# Editing a helical minibinder against TnpV

The starting design is a 63-residue minibinder that lays two helices against a mostly helical surface of TnpV, a protein from Bacillota.

Target sequence: MSEETLFEKLGVKYIEKDGIFYPLITLGGEENSTDVGKYGRMWMDYIQKEYPQRYRSLVRFGKLHDKATKVNEVAYELLEDIENEWLRKHKPKQSNSFVEMYQLRTQARMIAEEVVLHDVVNCFH

Starting binder: DEKEYKRLRKEARKLFFKLIDLFDELSKASGDGRKKIEKAIEKVREKIRKLVKKMVDIEDEMD

Here is the predicted structure of the unmutated complex.
Amino acid sequence: MSEETLFEKLGVKYIEKDGIFYPLITLGGEENSTDVGKYGRMWMDYIQKEYPQRYRSLVRFGKLHDKATKVNEVAYELLEDIENEWLRKHKPKQSNSFVEMYQLRTQARMIAEEVVLHDVVNCFH
Amino acid sequence: DEKEYKRLRKEARKLFFKLIDLFDELSKASGDGRKKIEKAIEKVREKIRKLVKKMVDIEDEMD
């Protein structure tokens, strides 16, 4: 009882799981911390490290997870666009080769993710 | 603003396609030609950054 009151005074809430306390603010508060998506979480880490004042402002005004969710959505949309363009330009020599198609799809994803991480996710927003 | 988002996405897609072409050129280049291609890459990336920032900011219309 009193321990929760102390944390509430600091504005930090915790969830207990198996005797371990997890801060809700770090876990995204109500239930959105993992719902911002892979690129949203990566962006939050990026902005916290590279632009800590921007990060603190977004937390203070309650906009961090909304922005992270948007970054994640834009990232996945552009990822698909880039993958599709790569596969359009790089066709298998044998149209029915499963191994060659797997290799091309893997290459498309690697290139698209590298570009998205650099030009969308690891950027100021 | 939904029309603006679609416009920005189409523009970003074109620049990403150009970026991919430049990476392919860079992978084939050696020696002095690489620096010229790298500069072109940086110019395209700057344009992409501006478009992507606008795309992210559009849904941040003040609620």

On the binder's first helix, Phe16 packs against target Leu78, Ile82 and Val115, while Arg9 pairs with Glu77 and Asp81. On the second, Val52, Met55 and Val56 meet hydrophobic side chains, and Arg45 reaches His118 and Asp119. Throughout, residues numbered above 63 belong to the target and the rest to the binder. Every structure and binding effect here is computed, not measured.

## Trial 1: Glycine in place of Arg49, lysine in place of Glu59

Arg49 has no steady target contact, while Glu59 packs on Lys70 near the like-charged Glu73. In terms of predicted binding, the pair improves on the starting design and becomes the current lead.

Lys59 forms salt bridges with Glu73 and Glu77 and adds packing on Val74. Replacing repulsion with attraction is a plausible explanation, though Gly49, which also lacks steady contacts, could contribute indirectly.

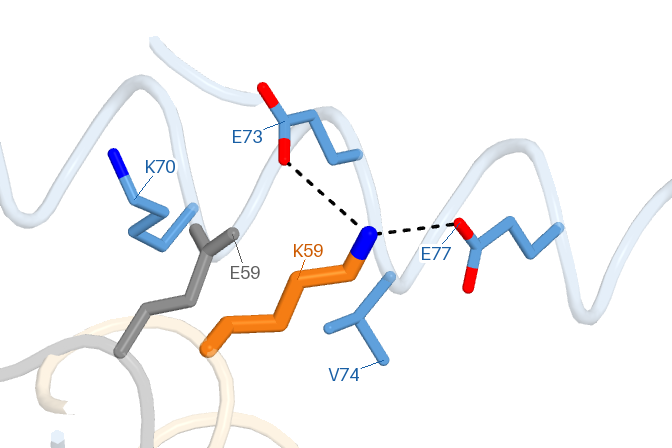
Lysine in place of Glu59 near Lys70, Glu73, Val74 and Glu77, with the old side chain gray, the new one orange and target residues blue. Only one of the repeated predictions is pictured each time, with dashes for its possible hydrogen bonds; only those that persist from model to model count as bonds in the text.

## Trial 2: Tyrosine in place of Phe16, isoleucine in place of Lys59

Phe16 touches Ile82, Val115 and Asp119, and Lys59 holds its two salt bridges. Together, these edits are predicted to hurt binding.

Tyr16 trades Asp119 for Leu78, and Ile59 packs without pairing charges. A hydroxyl may suit this greasy patch poorly, but either edit could be responsible.

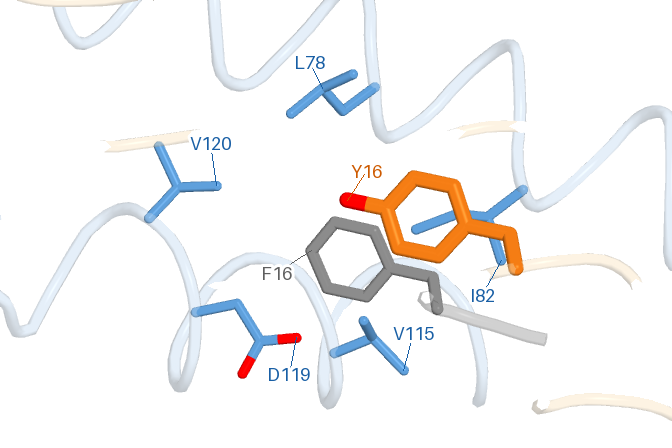
Tyrosine in place of Phe16, with target Leu78, Ile82, Val115 and Asp119.

## Trial 3: Glutamine in place of Arg13

Arg13 packs on Asp81, close to the positive Arg88. Relative to the current lead, this variant is expected to bind about the same.

Gln13 keeps the packing and removes the like-charge encounter, which apparently costs little anyway.

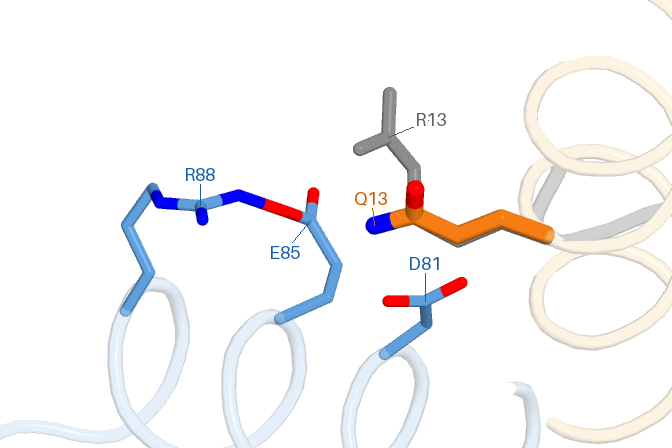
Glutamine in place of Arg13, with target Asp81, Glu85 and Arg88.

## Trial 4: Lysine in place of Arg13, tryptophan in place of Val52

Arg13 rests on Asp81, and Val52 on Val120. Judged against the current lead, the variant's modelled hold is far looser.

Lys13 gains a salt bridge to Glu85. Trp52 reaches Val71, Val74 and Leu78 and hydrogen bonds to His125 and the Val120 backbone. These gains don't explain the result. The bulky ring may disturb the fit, since Phe16 and Ile48 both lose Asp119, but it isn't tested alone.

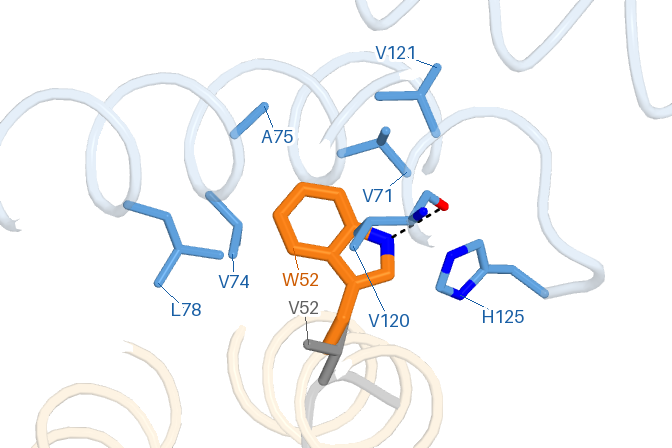
Tryptophan in place of Val52, with target Val71, Val74, Leu78, Val120 and His125.

## Trial 5: Tyrosine in place of Arg45, histidine in place of Lys59

Arg45 hydrogen bonds to His118 and pairs with Asp119, while Lys59 pairs with Glu73 and Glu77. Predicted binding strength is lower than for the current lead.

Tyr45 packs on Val115 and His118, and His59 hydrogen bonds to Glu73. Giving up salt bridges at both sites may be the cost, though the edits can't be separated.

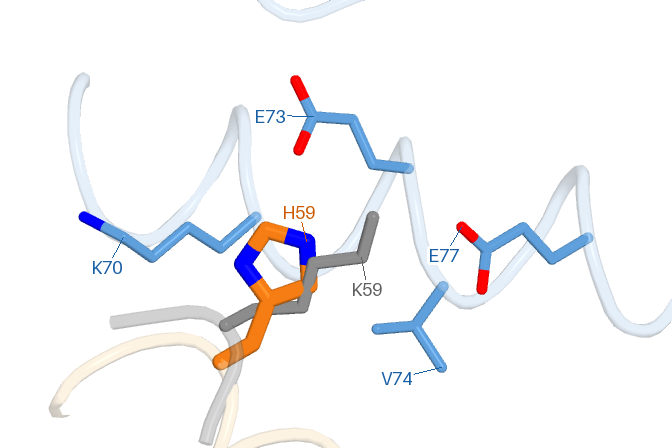
Histidine in place of Lys59, with target Lys70, Glu73, Val74 and Glu77.

## Trial 6: Leucine in place of Asp60

Asp60 forms a salt bridge with Lys67. In terms of predicted binding, leucine is neither a gain nor a loss.

Leu60 lies against Asp66, Lys67 and Lys70. Lysines have long hydrocarbon stems, so packing there may offset the lost charge pair.

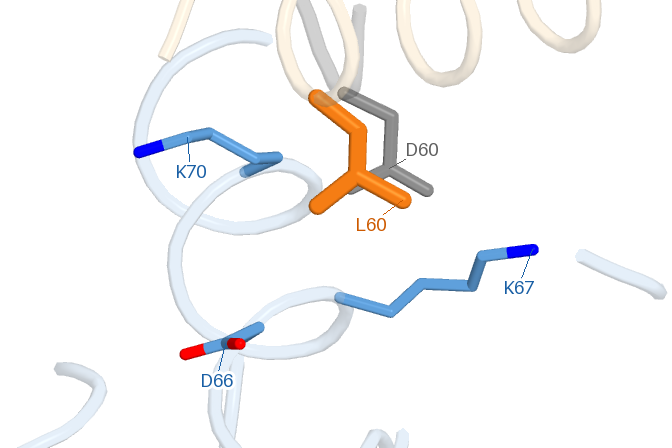
Leucine in place of Asp60, with target Asp66, Lys67 and Lys70.

## Trial 7: Leucine in place of Lys59

Besides its salt bridges, Lys59 packs on Lys70 and Val74. This edit leaves computed binding essentially unchanged.

Leu59 simply packs on Lys70 and Glu73, so those bridges look dispensable. Any benefit from this position in trial 1 may have come mostly from removing the glutamate.

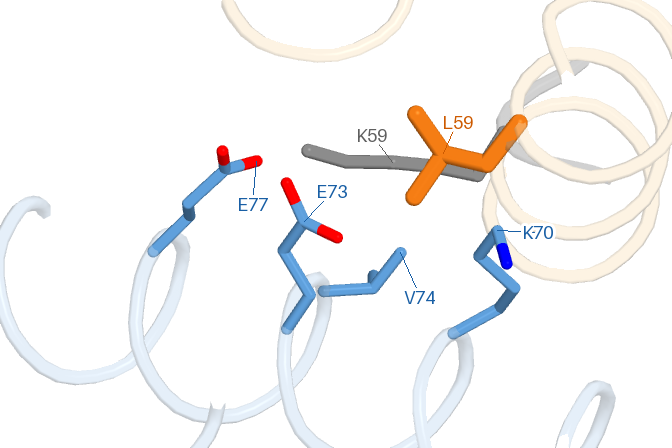
Leucine in place of Lys59, with target Lys70, Glu73, Val74 and Glu77.

## Trial 8: Glutamate in place of Arg13, asparagine in place of Arg45

Arg13 touches Asp81, and Arg45 engages His118 and Asp119. Relative to the current lead, the variant is predicted to bind far worse.

Glu13 sits near the like-charged Asp81 and Glu85. Asn45 still touches its predecessor's partners, but without the hydrogen bond or salt bridge. Both edits remove positive charge facing acidic residues, which may add up.

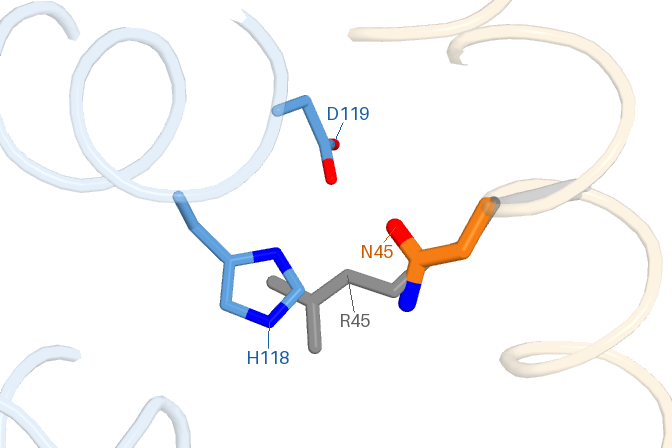
Asparagine in place of Arg45 near target His118 and Asp119, with the old binder laid onto the new pose.

## Trial 9: Glutamate in place of Arg13

Here Arg13, between Asp81 and Arg88, changes alone. The modelled hold is neither firmer nor looser than the current lead's.

Glu13 packs on Asp81 despite the nearby negative charges. That points to Asn45, alone or combined with Glu13, as the source of the drop in trial 8.

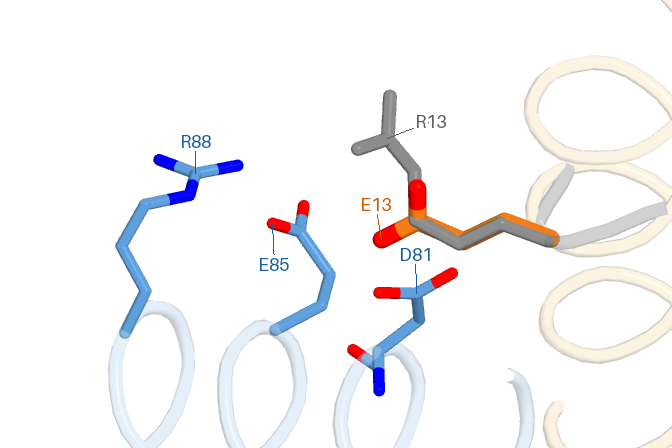
Glutamate in place of Arg13, with target Asp81, Glu85 and Arg88.

## Trial 10: Methionine in place of Arg9, alanine in place of Val56

Arg9 pairs with Glu77 and Asp81, and Val56 packs on Val74 and His125. Predicted binding strength is far below the current lead's.

The binder has no reliable placement, so new contacts can't be read. Losing charge pairing on one helix and hydrophobic bulk on the other may be too much at once.

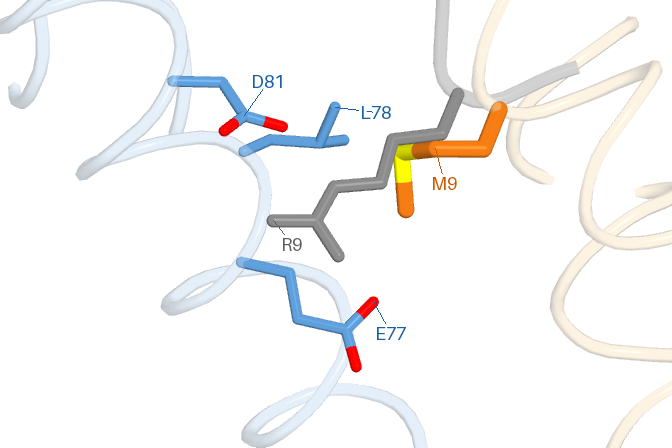
Methionine in place of Arg9, with target Glu77, Leu78 and Asp81.

## Trial 11: Leucine in place of Arg45, arginine in place of Lys59

Arg45 pairs with Asp119, and Lys59 with Glu73 and Glu77. In terms of predicted binding, the combination is neither a step forward nor a step back.

Arg59 preserves both bridges, and Leu45 packs on His118 and Asp119. Position 45 can apparently do without a charge, at least alongside Arg59.

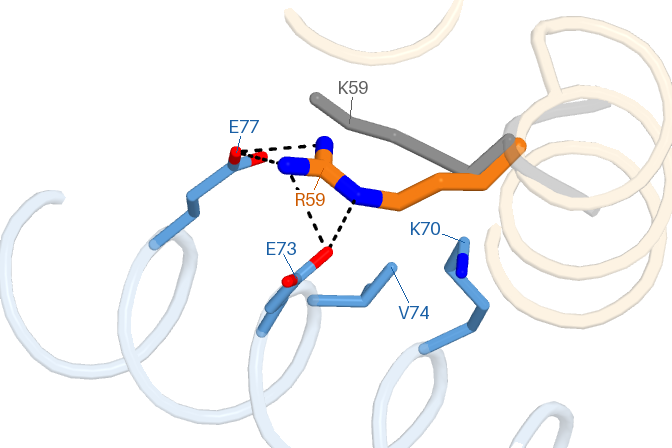
Arginine in place of Lys59 near target Lys70, Glu73 and Glu77, with the old binder laid onto the new pose.

## Trial 12: Valine in place of Arg45, leucine in place of Lys59

The outgoing residues again supply bridges to Asp119, Glu73 and Glu77. This pair is predicted to hurt binding badly.

No dependable pose emerges. Since Leu59 alone is tolerated, suspicion falls on Val45 or the combination. Valine is short and branches near the backbone, so it may miss packing that leucine reaches.

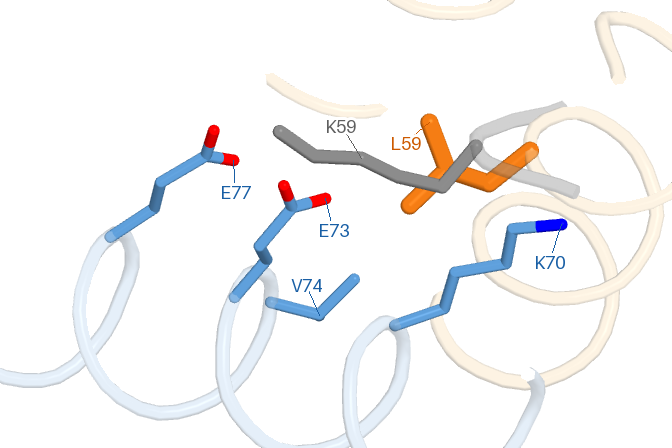
Leucine in place of Lys59, with target Lys70, Glu73, Val74 and Glu77.

## Trial 13: Phenylalanine in place of Leu19

Leu19 only grazes Val115 and Asp119. The variant is expected to bind about as well as the current lead.

Phe19 packs on Val115, but Phe16 loses that contact as it and Ile20 change partners. The ring seems to redistribute packing more than add to it.

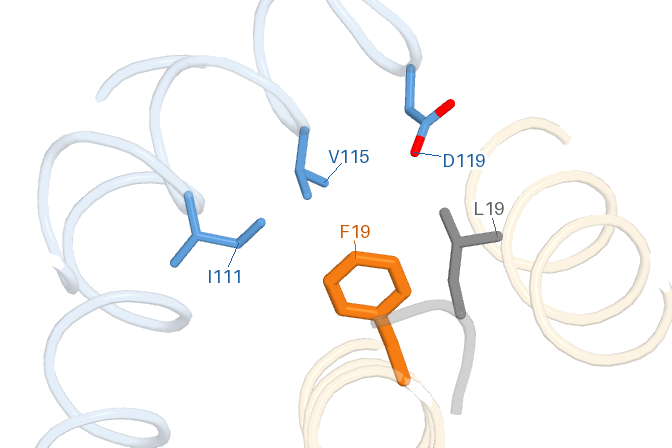
Phenylalanine in place of Leu19, with target Ile111, Val115 and Asp119.

## Trial 14: Isoleucine in place of Val56

Val56 sits against Val74 and His125. Judged against the current lead, the modelled hold is about equally firm.

Ile56 keeps both partners, while Tyr5 and Met55 lose Val74. The extra carbon appears to fit without buying anything.

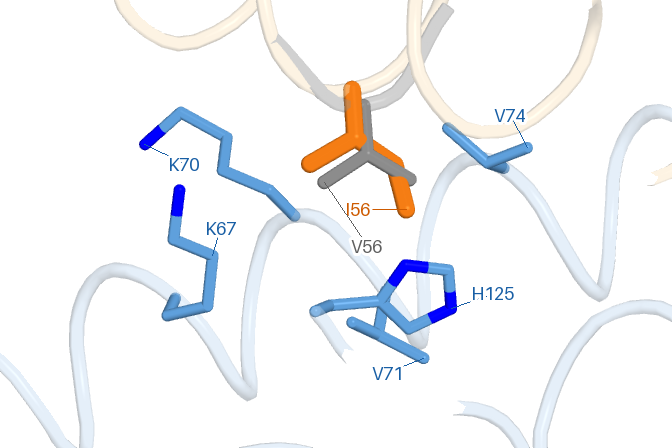
Isoleucine in place of Val56, with target Val71, Val74 and His125.

## Trial 15: Serine in place of Phe17

Phe17 packs on Ile82, Glu85, Trp86 and Lys89. Predicted binding strength is higher with serine, and this variant becomes the current lead.

Ser17 hydrogen bonds to Glu85 and Lys89. Nearby, Phe16 gains Leu78 and Asp81 while losing Asp119, and Arg9 adds a hydrogen bond to the Glu77 backbone. A small hydroxyl probably suits these charged neighbors better than a ring, and may let the helix settle.

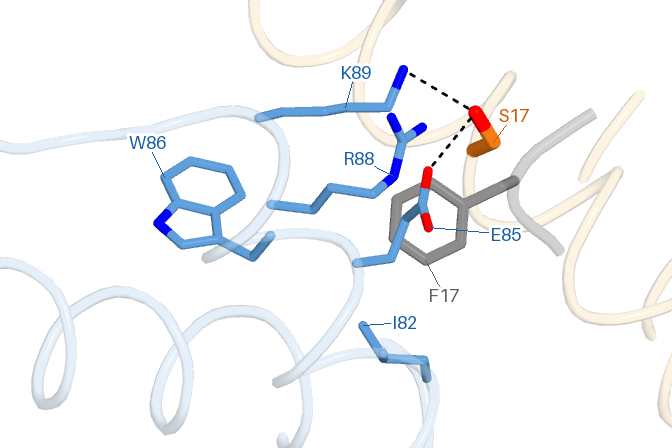
Serine in place of Phe17, with target Ile82, Glu85, Trp86 and Lys89.

## Trial 16: Glutamate in place of Asp60

Asp60 packs against Lys67 and pairs with its charge. In terms of predicted binding, glutamate is neither a gain nor a loss.

Glu60 keeps that bridge and reaches Lys70, while Lys59 loses its bridge to Glu73. The changes may roughly cancel.

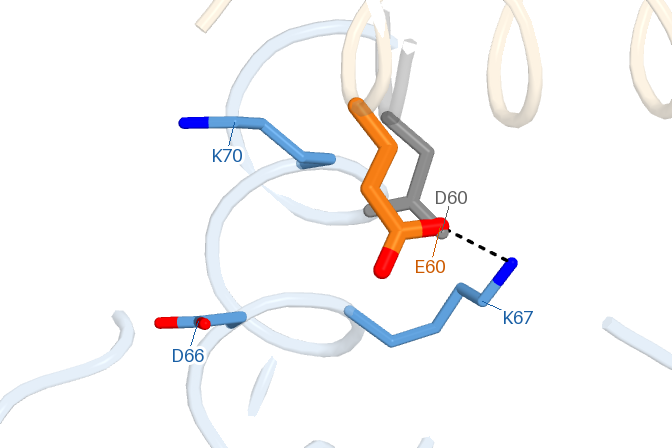
Glutamate in place of Asp60, with target Asp66, Lys67 and Lys70.

## What this target wants from a binder

The best design comes from trial 15 and carries Gly49, Lys59 and Ser17. It is predicted to bind far better than the start, with a confidently modelled interface.

Final binder: DEKEYKRLRKEARKLFSKLIDLFDELSKASGDGRKKIEKAIEKVREKIGKLVKKMVDIKDEMD

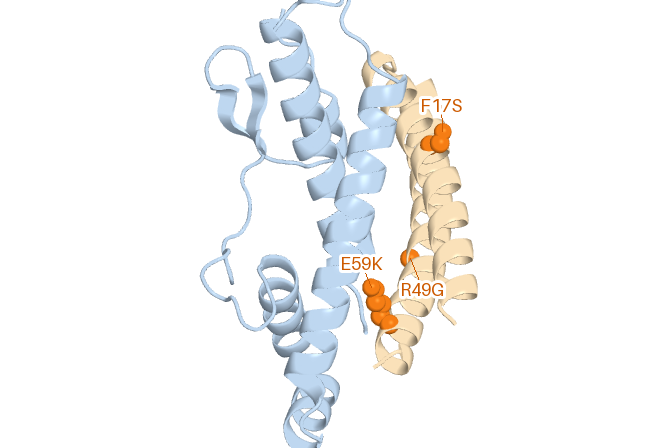
The final complex, with the target pale blue, the binder pale orange and side chains that differ from the start as orange spheres.

The predictions favor hydrophobic packing bordered by polar partners. On the binder, keep Phe16 against Leu78, Ile82 and Val115, valine at 52 against Val120, and valine or isoleucine at 56 against Val74 and His125. Keep Arg9 facing Glu77 and Asp81, and Arg45 facing His118 and Asp119, although leucine at 45 passes alongside Arg59. Support for these choices comes largely from paired edits.

The clearest single preference is serine over phenylalanine at 17, beside Glu85 and Lys89. At 59, lysine or leucine does equally well, while glutamate near Glu73 looks unfavorable. Positions 13, 19 and 60 tolerate the single edits tried.

The predictions argue against combinations that put tryptophan at 52, put asparagine, valine or tyrosine at 45, pair Tyr16 with Ile59, or give up Arg9 and Val56 together. Extra contacts alone are no guarantee of better predicted binding.